# Swapping side chains on a minibinder for a TlpA-family protein

The target, a TlpA disulfide reductase family protein from Mycobacteriales or possibly one domain of it: MPTLSGVMARCLGSSQPVDVGAAVAGAPTLLNLWASWCAPCREEMPVLDAYTDTPGAVRVIGVDVRDRPSSAAALVRDLNIGYPSFTDADAVAGALRAPQLLPLSYLVDTDGSVRRLPMQVLRDVDEVTETVAAALGERQRP

The starting design, an 82-residue helical minibinder: NDEEVREYLKFMIKEWKYDFEKYKEKRKKLSSKEKLEKLRKFYKLSFENQLEIVLELREEYPSVDHSEAIELLEKYIKILEN

The predicted pose of the binder on its target:
Amino acid sequence: MPTLSGVMARCLGSSQPVDVGAAVAGAPTLLNLWASWCAPCREEMPVLDAYTDTPGAVRVIGVDVRDRPSSAAALVRDLNIGYPSFTDADAVAGALRAPQLLPLSYLVDTDGSVRRLPMQVLRDVDEVTETVAAALGERQRP
Amino acid sequence: NDEEVREYLKFMIKEWKYDFEKYKEKRKKLSSKEKLEKLRKFYKLSFENQLEIVLELREEYPSVDHSEAIELLEKYIKILEN
Repeated sequence: MPTLSGVMARCLGSSQPVDVGAAVAGAPTLLNLWASWCAPCREEMPVLDAYTDTPGAVRVIGVDVRDRPSSAAALVRDLNIGYPSFTDADAVAGALRAPQLLPLSYLVDTDGSVRRLPMQVLRDVDEVTETVAAALGERQRP
Repeated sequence: NDEEVREYLKFMIKEWKYDFEKYKEKRKKLSSKEKLEKLRKFYKLSFENQLEIVLELREEYPSVDHSEAIELLEKYIKILEN
């Protein structure tokens, strides 16, 4: 099982690195891998932003990979995304043992377990809600 | 594993076709040479990075047929050259 403790990454708009394990601790977290050049990623991001406003939504953090930080910051501004992202975050992708496929999302549960969500483009909030609930239900409903 | 790669490629071929249709739709709404060039360059870069990923997948999963994906991406990149 991959571990995120001790993995260091910077958030967009910050020069201060943070421990990724600490950042995802305490609550279930959806990690969404993306790049500014990735057209389907651009479709998902506003949907994920809207999802974060729903009751019971899990924490969402983006992981910008295979990208330039300036391009990533520009896209976040252009799409008016409110949730945070790690930038230049190859270390996070490596720790997740993420394949070279975009977009991908992972669910990190409070016990540190990591599940990859199905390979799909998330096109509406209900899809995000259902996919997250299914992943948590497999863990939390023995 | 091979089956997950096959499912990804099949799914992404549909998504790349959708992306190219979006490019064509957006292109029709623009008249500025500068804006048309910017749009063309964005989609070209997007498909080029996707091709790089598929080529890396082919090296890692050589038993999977990548030819349809590669041919489609190369076609779109060629159209977007000029």

On one side of the site, the target offers the loop S36, W37 and C38, helical residues A39, P40, R42 and E43, and R66 in another loop. On the other lie the loop P99, Q100 and L101, R116 on a strand, and the loop residues M119, Q120, V121 and R123. The binder began with its first helix mainly against this second group and its second helix mainly around W37 and R66.

Every structure and outcome here is a computed prediction, untested by experiment. Each candidate was made from the running best and compared with it.

## F to Y at position 11, Y to N at position 18

The model suggested that these swaps left affinity lower than before, so the starting design stayed. In the first helix, F11 had rested against the target's Q120 and V121, while Y18 grazed its E43 and R123. The candidate could not be placed reliably. Both swaps added polarity, but their effects could not be separated.

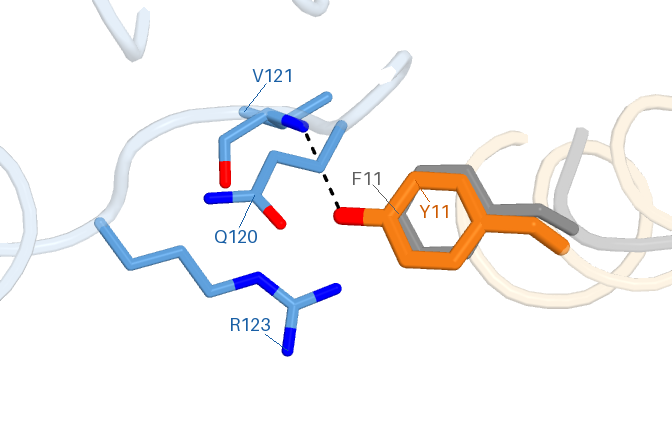
F to Y at position 11 near the target's Q120, V121 and R123, with the old side chain gray, the new one orange and target residues blue. These views use one predicted model apiece and draw its polar contacts as dashes; a bond that most other predictions lack is treated as absent in the text.

## Y to N at position 18, N to I at position 49, L to M at position 80

With these swaps present, predicted binding appeared diminished, and they were dropped. The binder took a different pose: N18 had no lasting contact, position 49 in the second helix left the target's W37, and M80 in the third helix met the target's V121. That new contact apparently did not make up for the losses.

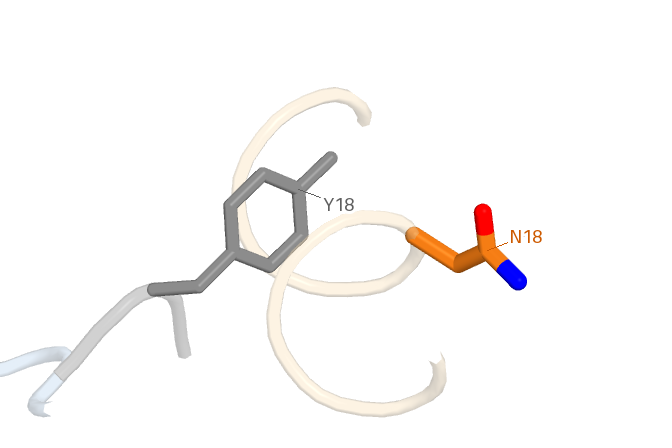
Y to N at position 18, with the old binder laid onto the new pose and no target residue close enough to draw.

## E to S at position 4, Y to L at position 8, L to P at position 57

This candidate was predicted to be a far looser binder than the running best, with no dependable pose. E4 had formed a salt bridge with the target's R116. Y8 had lain against the target's L101 and M119 and hydrogen-bonded to its L102 backbone, and L57 had also touched L101. Serine cannot keep a salt bridge, and proline may have disrupted the second helix.

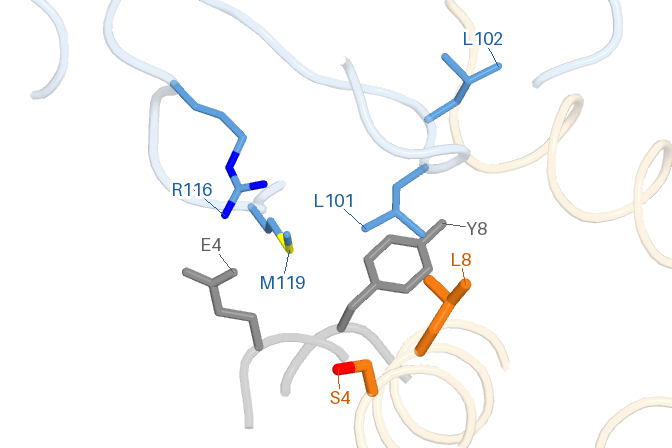
Y to L at position 8 and E to S at position 4, laid onto the earlier pose near the target's L101, L102, R116 and M119.

## E to Y at position 15, F to D at position 42

Following these swaps, the binder was expected to bind much more weakly, and its placement became uncertain. E15 had touched the target's V121 and paired with its R123, while F42 in the second helix covered the target's W37 and R42. Losing either the charge pair or the nonpolar cover could have been costly.

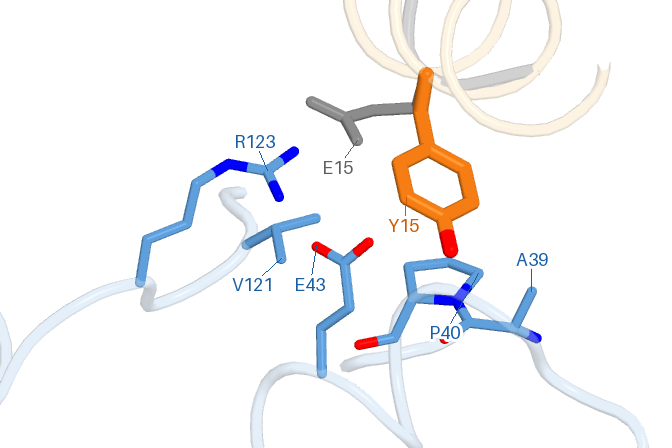
E to Y at position 15, laid onto the earlier pose near the target's A39, P40, E43, V121 and R123.

## D to S at position 19, Q to E at position 50

This variant showed far better predicted binding and became the running best. D19 had sat near the target's E43, putting two negative charges together, whereas the neutral S19 just brushed the target's A39 and P40. E50 leaned on the target's W37, as Q50 had. Relief of repulsion is the likelier explanation, though neither swap was tried alone.

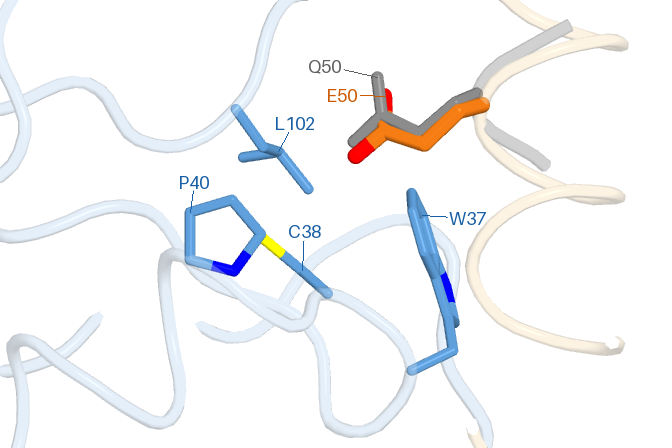
Q to E at position 50 beside the target's W37, C38, P40 and L102.

## E to G at position 50, E to Q at position 52

The model put affinity lower after these swaps, and neither was kept. G50 hardly reached the target's W37, while position 52 skimmed the target's R66 before and after. Glycine offers no side chain to pack and tends to destabilize helices, which may account for the decline.

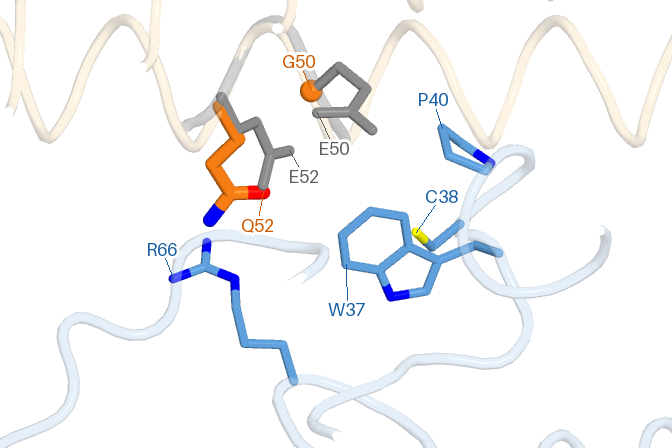
E to G at position 50 and E to Q at position 52, with the target's W37, C38, P40 and R66.

## E to S at position 4, F to N at position 11, E to V at position 52

In the presence of these swaps, modelled binding appeared greatly diminished, with no trustworthy pose. The binder gave up the acid that paired with the target's R116, the ring that lay across its M119, Q120 and V121, and a glancing partner for its R66. A small polar asparagine is probably a poor substitute for that ring.

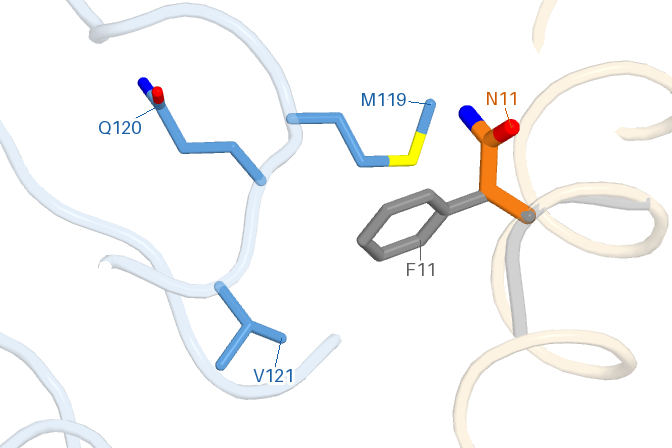
F to N at position 11, laid onto the earlier pose beside the target's M119, Q120 and V121.

## F to V at position 11, E to W at position 56

The resulting binder was computed to be much looser than the running best and could not be positioned with confidence. Valine is nonpolar but may be too short to span the target's M119 to V121. Tryptophan also removed the second helix's salt bridge from E56 to the target's R66, so either swap could be responsible.

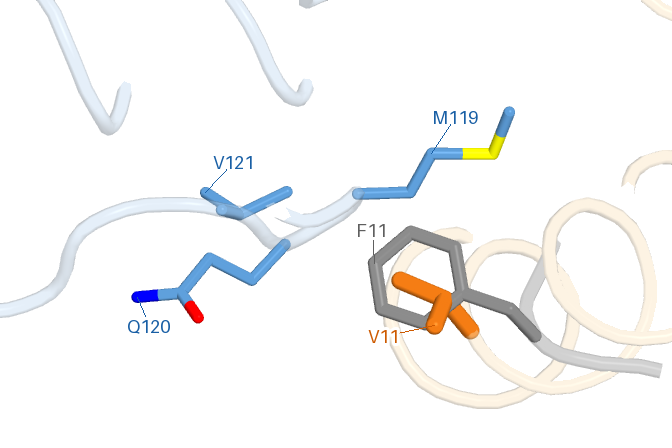
F to V at position 11 beside the target's M119, Q120 and V121.

## F to S at position 11, N to Y at position 49

After these swaps, the binder was predicted to bind far more weakly, again without a reliable pose. Serine removed the large surface that F11 had laid on the target's M119 to V121. Tyrosine added bulk where N49 had fitted against the target's W37, possibly crowding it.

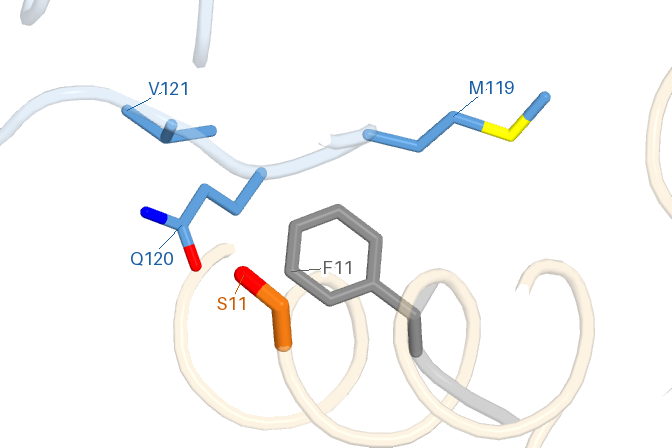
F to S at position 11 beside the target's M119, Q120 and V121.

## Y to I at position 8, Y to H at position 18

This candidate showed much better modelled binding and took over as the running best. I8 kept contact with the target's L101 but not its M119. Y18 had by now settled against the target's E43 and R123, and H18 hydrogen-bonded to both while still resting on R123. Histidine can donate and accept hydrogen bonds, which suits such mixed neighbors.

The binder's F11 and M12 also gained contact with the target's L101, and its Y43 with the target's A39. The smaller residue at position 8 may have let the helix sit closer, but the two swaps share the credit.

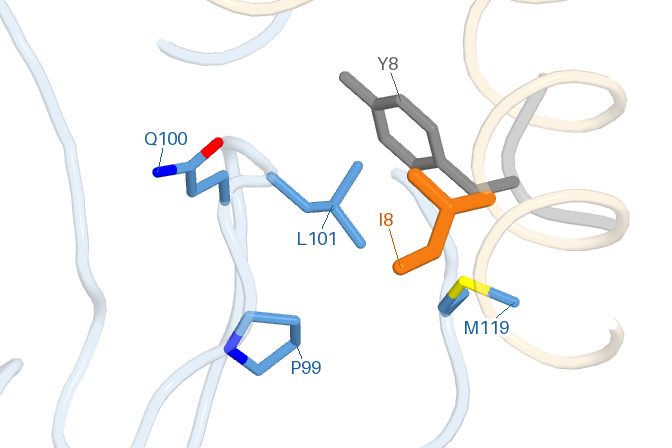
Y to I at position 8 among the target's P99, Q100, L101 and M119.

## F to W at position 11, L to Q at position 57

The model suggested far lower affinity with these swaps and found no convincing pose, so both were discarded. F11 had covered the target's L101, M119 and Q120, and L57 had lain against its Q100. The larger ring may have lacked room in this setting, or glutamine may have been too polar to replace leucine.

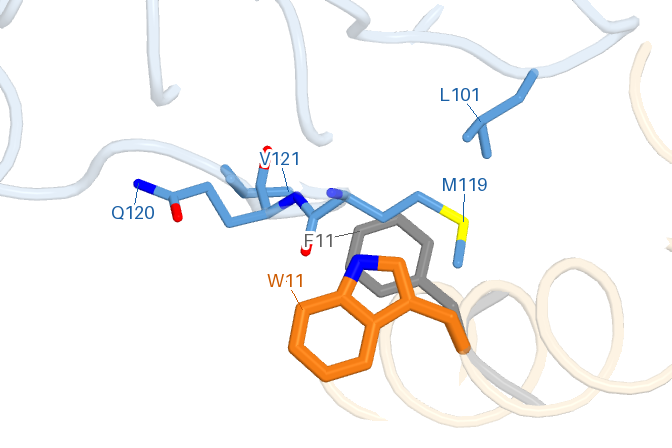
F to W at position 11, laid onto the earlier pose near the target's L101, M119, Q120 and V121.

## M to K at position 12, K to L at position 44, L to M at position 57

With these swaps, predicted binding appeared enhanced, and all three were carried forward. K12 kept methionine's contact with the target's L101 and added a hydrogen bond to its Q100 backbone. Lysine can do both because its long carbon chain ends in an amine. M57 stayed on the target's Q100, and position 44 remained out of contact.

The new bond plausibly helped, even as the binder's H18 lost its hydrogen bond to the target's E43, K22 slipped off E43, and S46 lost a hydrogen bond to the target's A39 backbone.

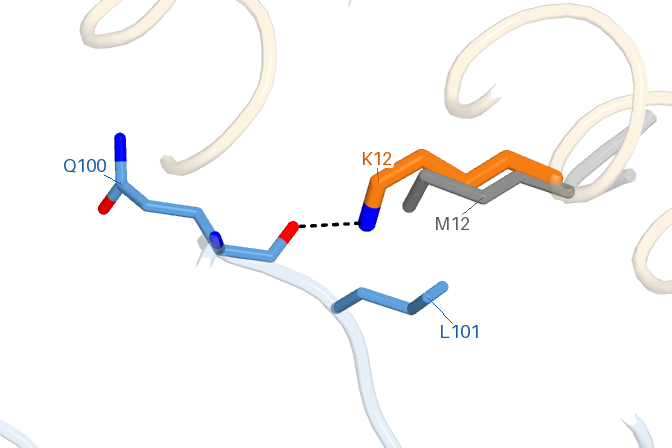
M to K at position 12 beside the target's Q100 and L101.

## K to M at position 12, F to Y at position 42, L to E at position 45

This candidate was predicted to be a far looser binder, and the running best stood. M12 still touched the target's L101 but lost the backbone hydrogen bond. Y42 left the target's W37 and only skimmed its A39 and R42, and E45 scarcely reached W37, where L45 had sat snugly. Uncovering that tryptophan probably added to the cost of the lost bond.

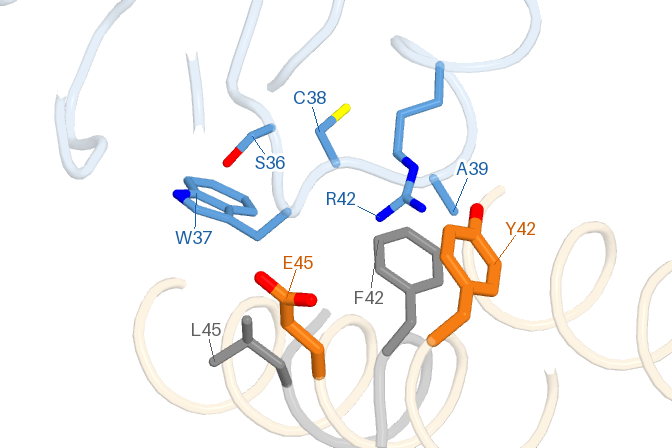
F to Y at position 42 and L to E at position 45, with the target's S36, W37, C38, A39 and R42.

## E to D at position 15, E to Q at position 60

Following these swaps, the binder was expected to bind more weakly, and they were set aside. D15 touched the target's P40 instead of its V121 and R123, and the binder's H18 lost its hold on R123 too. Position 60 only grazed the target's Q100 either way. Aspartate keeps the charge but is one carbon shorter, apparently too short for this salt bridge.

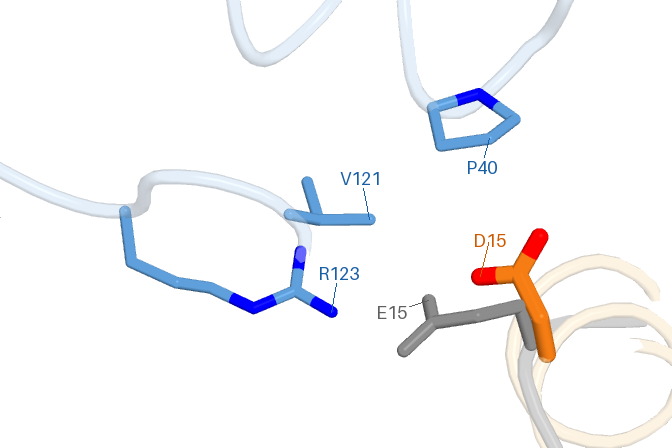
E to D at position 15 among the target's P40, V121 and R123.

## E to K at position 4, I to A at position 53

This variant showed far poorer predicted binding and no dependable pose. Lysine put a positive charge where E4 had paired with the target's positive R116. Alanine removed most of I53, which had bridged the target's W37, R66 and Q100 from the second helix. Repulsion, a packing gap or both could explain the result.

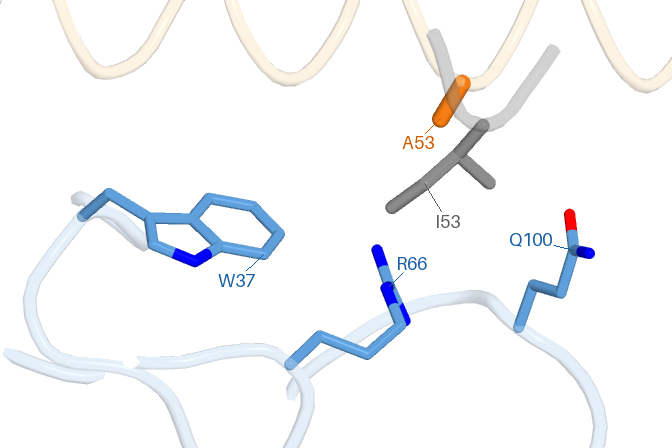
I to A at position 53 among the target's W37, R66 and Q100.

## S to I at position 19, F to M at position 42

The model left affinity about where it was, so the running best was unchanged. I19 sat more fully on the target's A39 and P40, while M42 kept the target's R42 but lost W37 and A39. The binder's E15 also reached the target's P40, K26 paired with its E43, and S46 hydrogen-bonded to its A39 backbone again. Gains and losses may have cancelled.

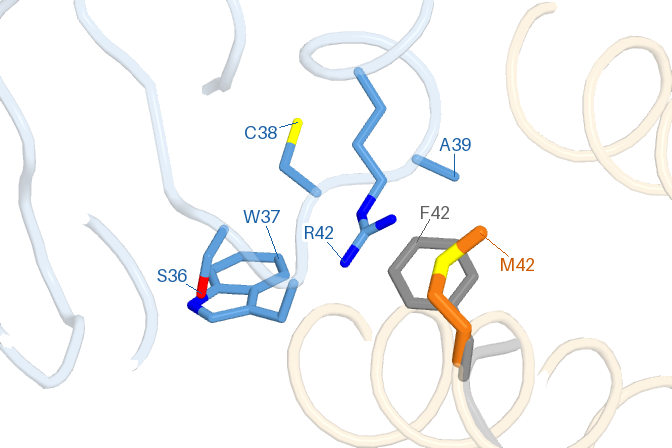
F to M at position 42 beside the target's S36, W37, C38, A39 and R42.

## I to L at position 8, F to W at position 11, E to D at position 50

In the presence of these swaps, modelled binding appeared essentially unaffected, and they were not adopted. L8 matched I8's contacts, by now the target's P99, L101 and M119. W11 kept the target's M119 and Q120 and traded L101 for P103 and L104, while D50 moved from the target's W37 to L101.

The binder's E7 met the target's M119 and W16 met its L101. K12's backbone hydrogen bond shifted from the target's Q100 to L102, and M57 left Q100. Leucine at 8 and tryptophan at 11 could evidently be accommodated, so their earlier results may have depended on the accompanying swaps.

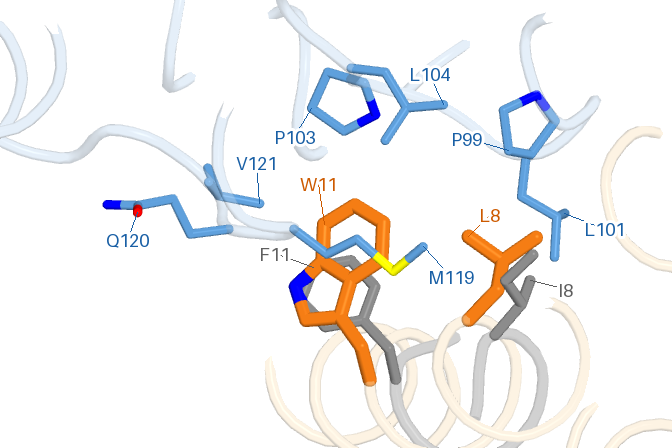
F to W at position 11 and I to L at position 8, with the target's P99, L101, P103, L104, M119, Q120 and V121.

## E to Y at position 7, F to Y at position 42, L to F at position 45

The resulting binder was computed to be far looser than the running best. Yet Y7 lay against the target's M119, which E7 had only brushed, and F45 stayed on its W37. Y42 kept phenylalanine's partners and added hydrogen bonds to the target's S36 and A39 backbone. These contacts do not explain the drop.

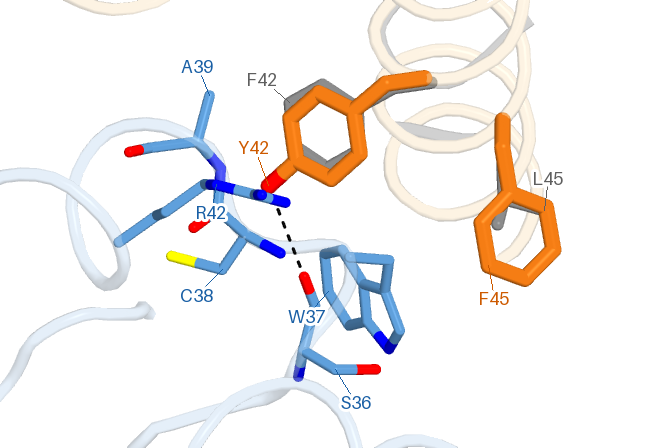
F to Y at position 42 and L to F at position 45, with the target's S36, W37, C38, A39 and R42.

## K to A at position 12, S to T at position 19, N to I at position 49

After these swaps, the binder was predicted to bind more weakly, and none was kept. A12 lost the hydrogen bond to the target's Q100 and hardly reached its L101, while T19 and I49 kept their predecessors' contacts. The binder's F11 left the target's L101 and L45 left its W37. New contacts, from I53 and M57 to the target's L101 and from E52 to its R66, apparently did not compensate.

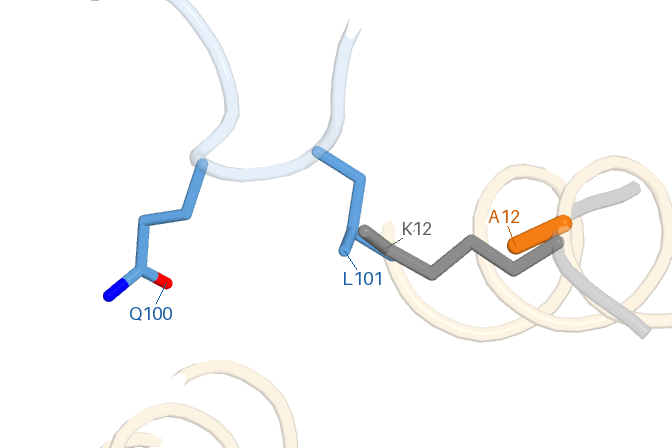
K to A at position 12 beside the target's Q100 and L101.

## The overall best and what this target wants

The overall best carried I8, K12, H18, S19, L44, E50 and M57. It was predicted to bind far better than the starting design, with a confidently modelled interface.

Its sequence: NDEEVREILKFKIKEWKHSFEKYKEKRKKLSSKEKLEKLRKFYLLSFENELEIVLEMREEYPSVDHSEAIELLEKYIKILEN

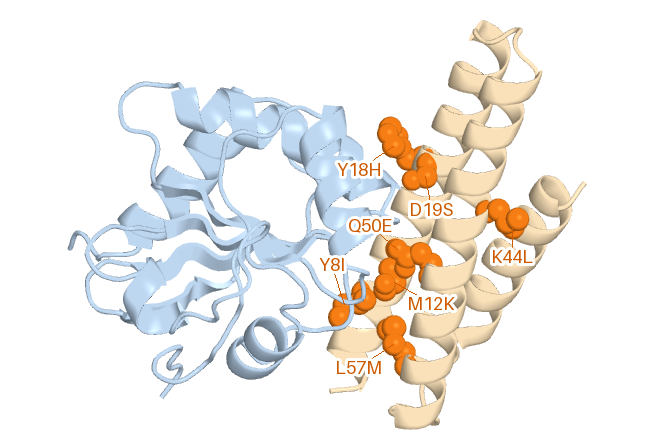
The whole final complex, with the target pale blue, the binder pale orange and side chains that differ from the start as orange spheres.

Since the swaps came in groups, lessons about single positions are inferences. On the binder's first helix, the predictions favor a branched nonpolar side chain at 8 and a large nonpolar ring at 11, covering the target's L101 and M119. They also favor lysine at 12 to reach the target's backbone, histidine at 18 beside its R123, and an uncharged residue at 19. Glutamates at 4, 15 and 56 pair with the target's R116, R123 and R66, respectively.

On the second helix, the predictions favor surrounding the target's W37 with F42, L45, N49, E50 and I53, while S46 hydrogen-bonds to its backbone. Y43 rests on the target's A39, and a nonpolar residue such as methionine at 57 meets its Q100.

The models argue against an acid at 19, small side chains at 11, 12, 50 or 53, proline at 57, and removing or shortening the salt-bridging glutamates. Acids at 42 or 45 and tyrosine at 42 appeared only in candidates predicted to bind far worse, even when the tyrosine added hydrogen bonds.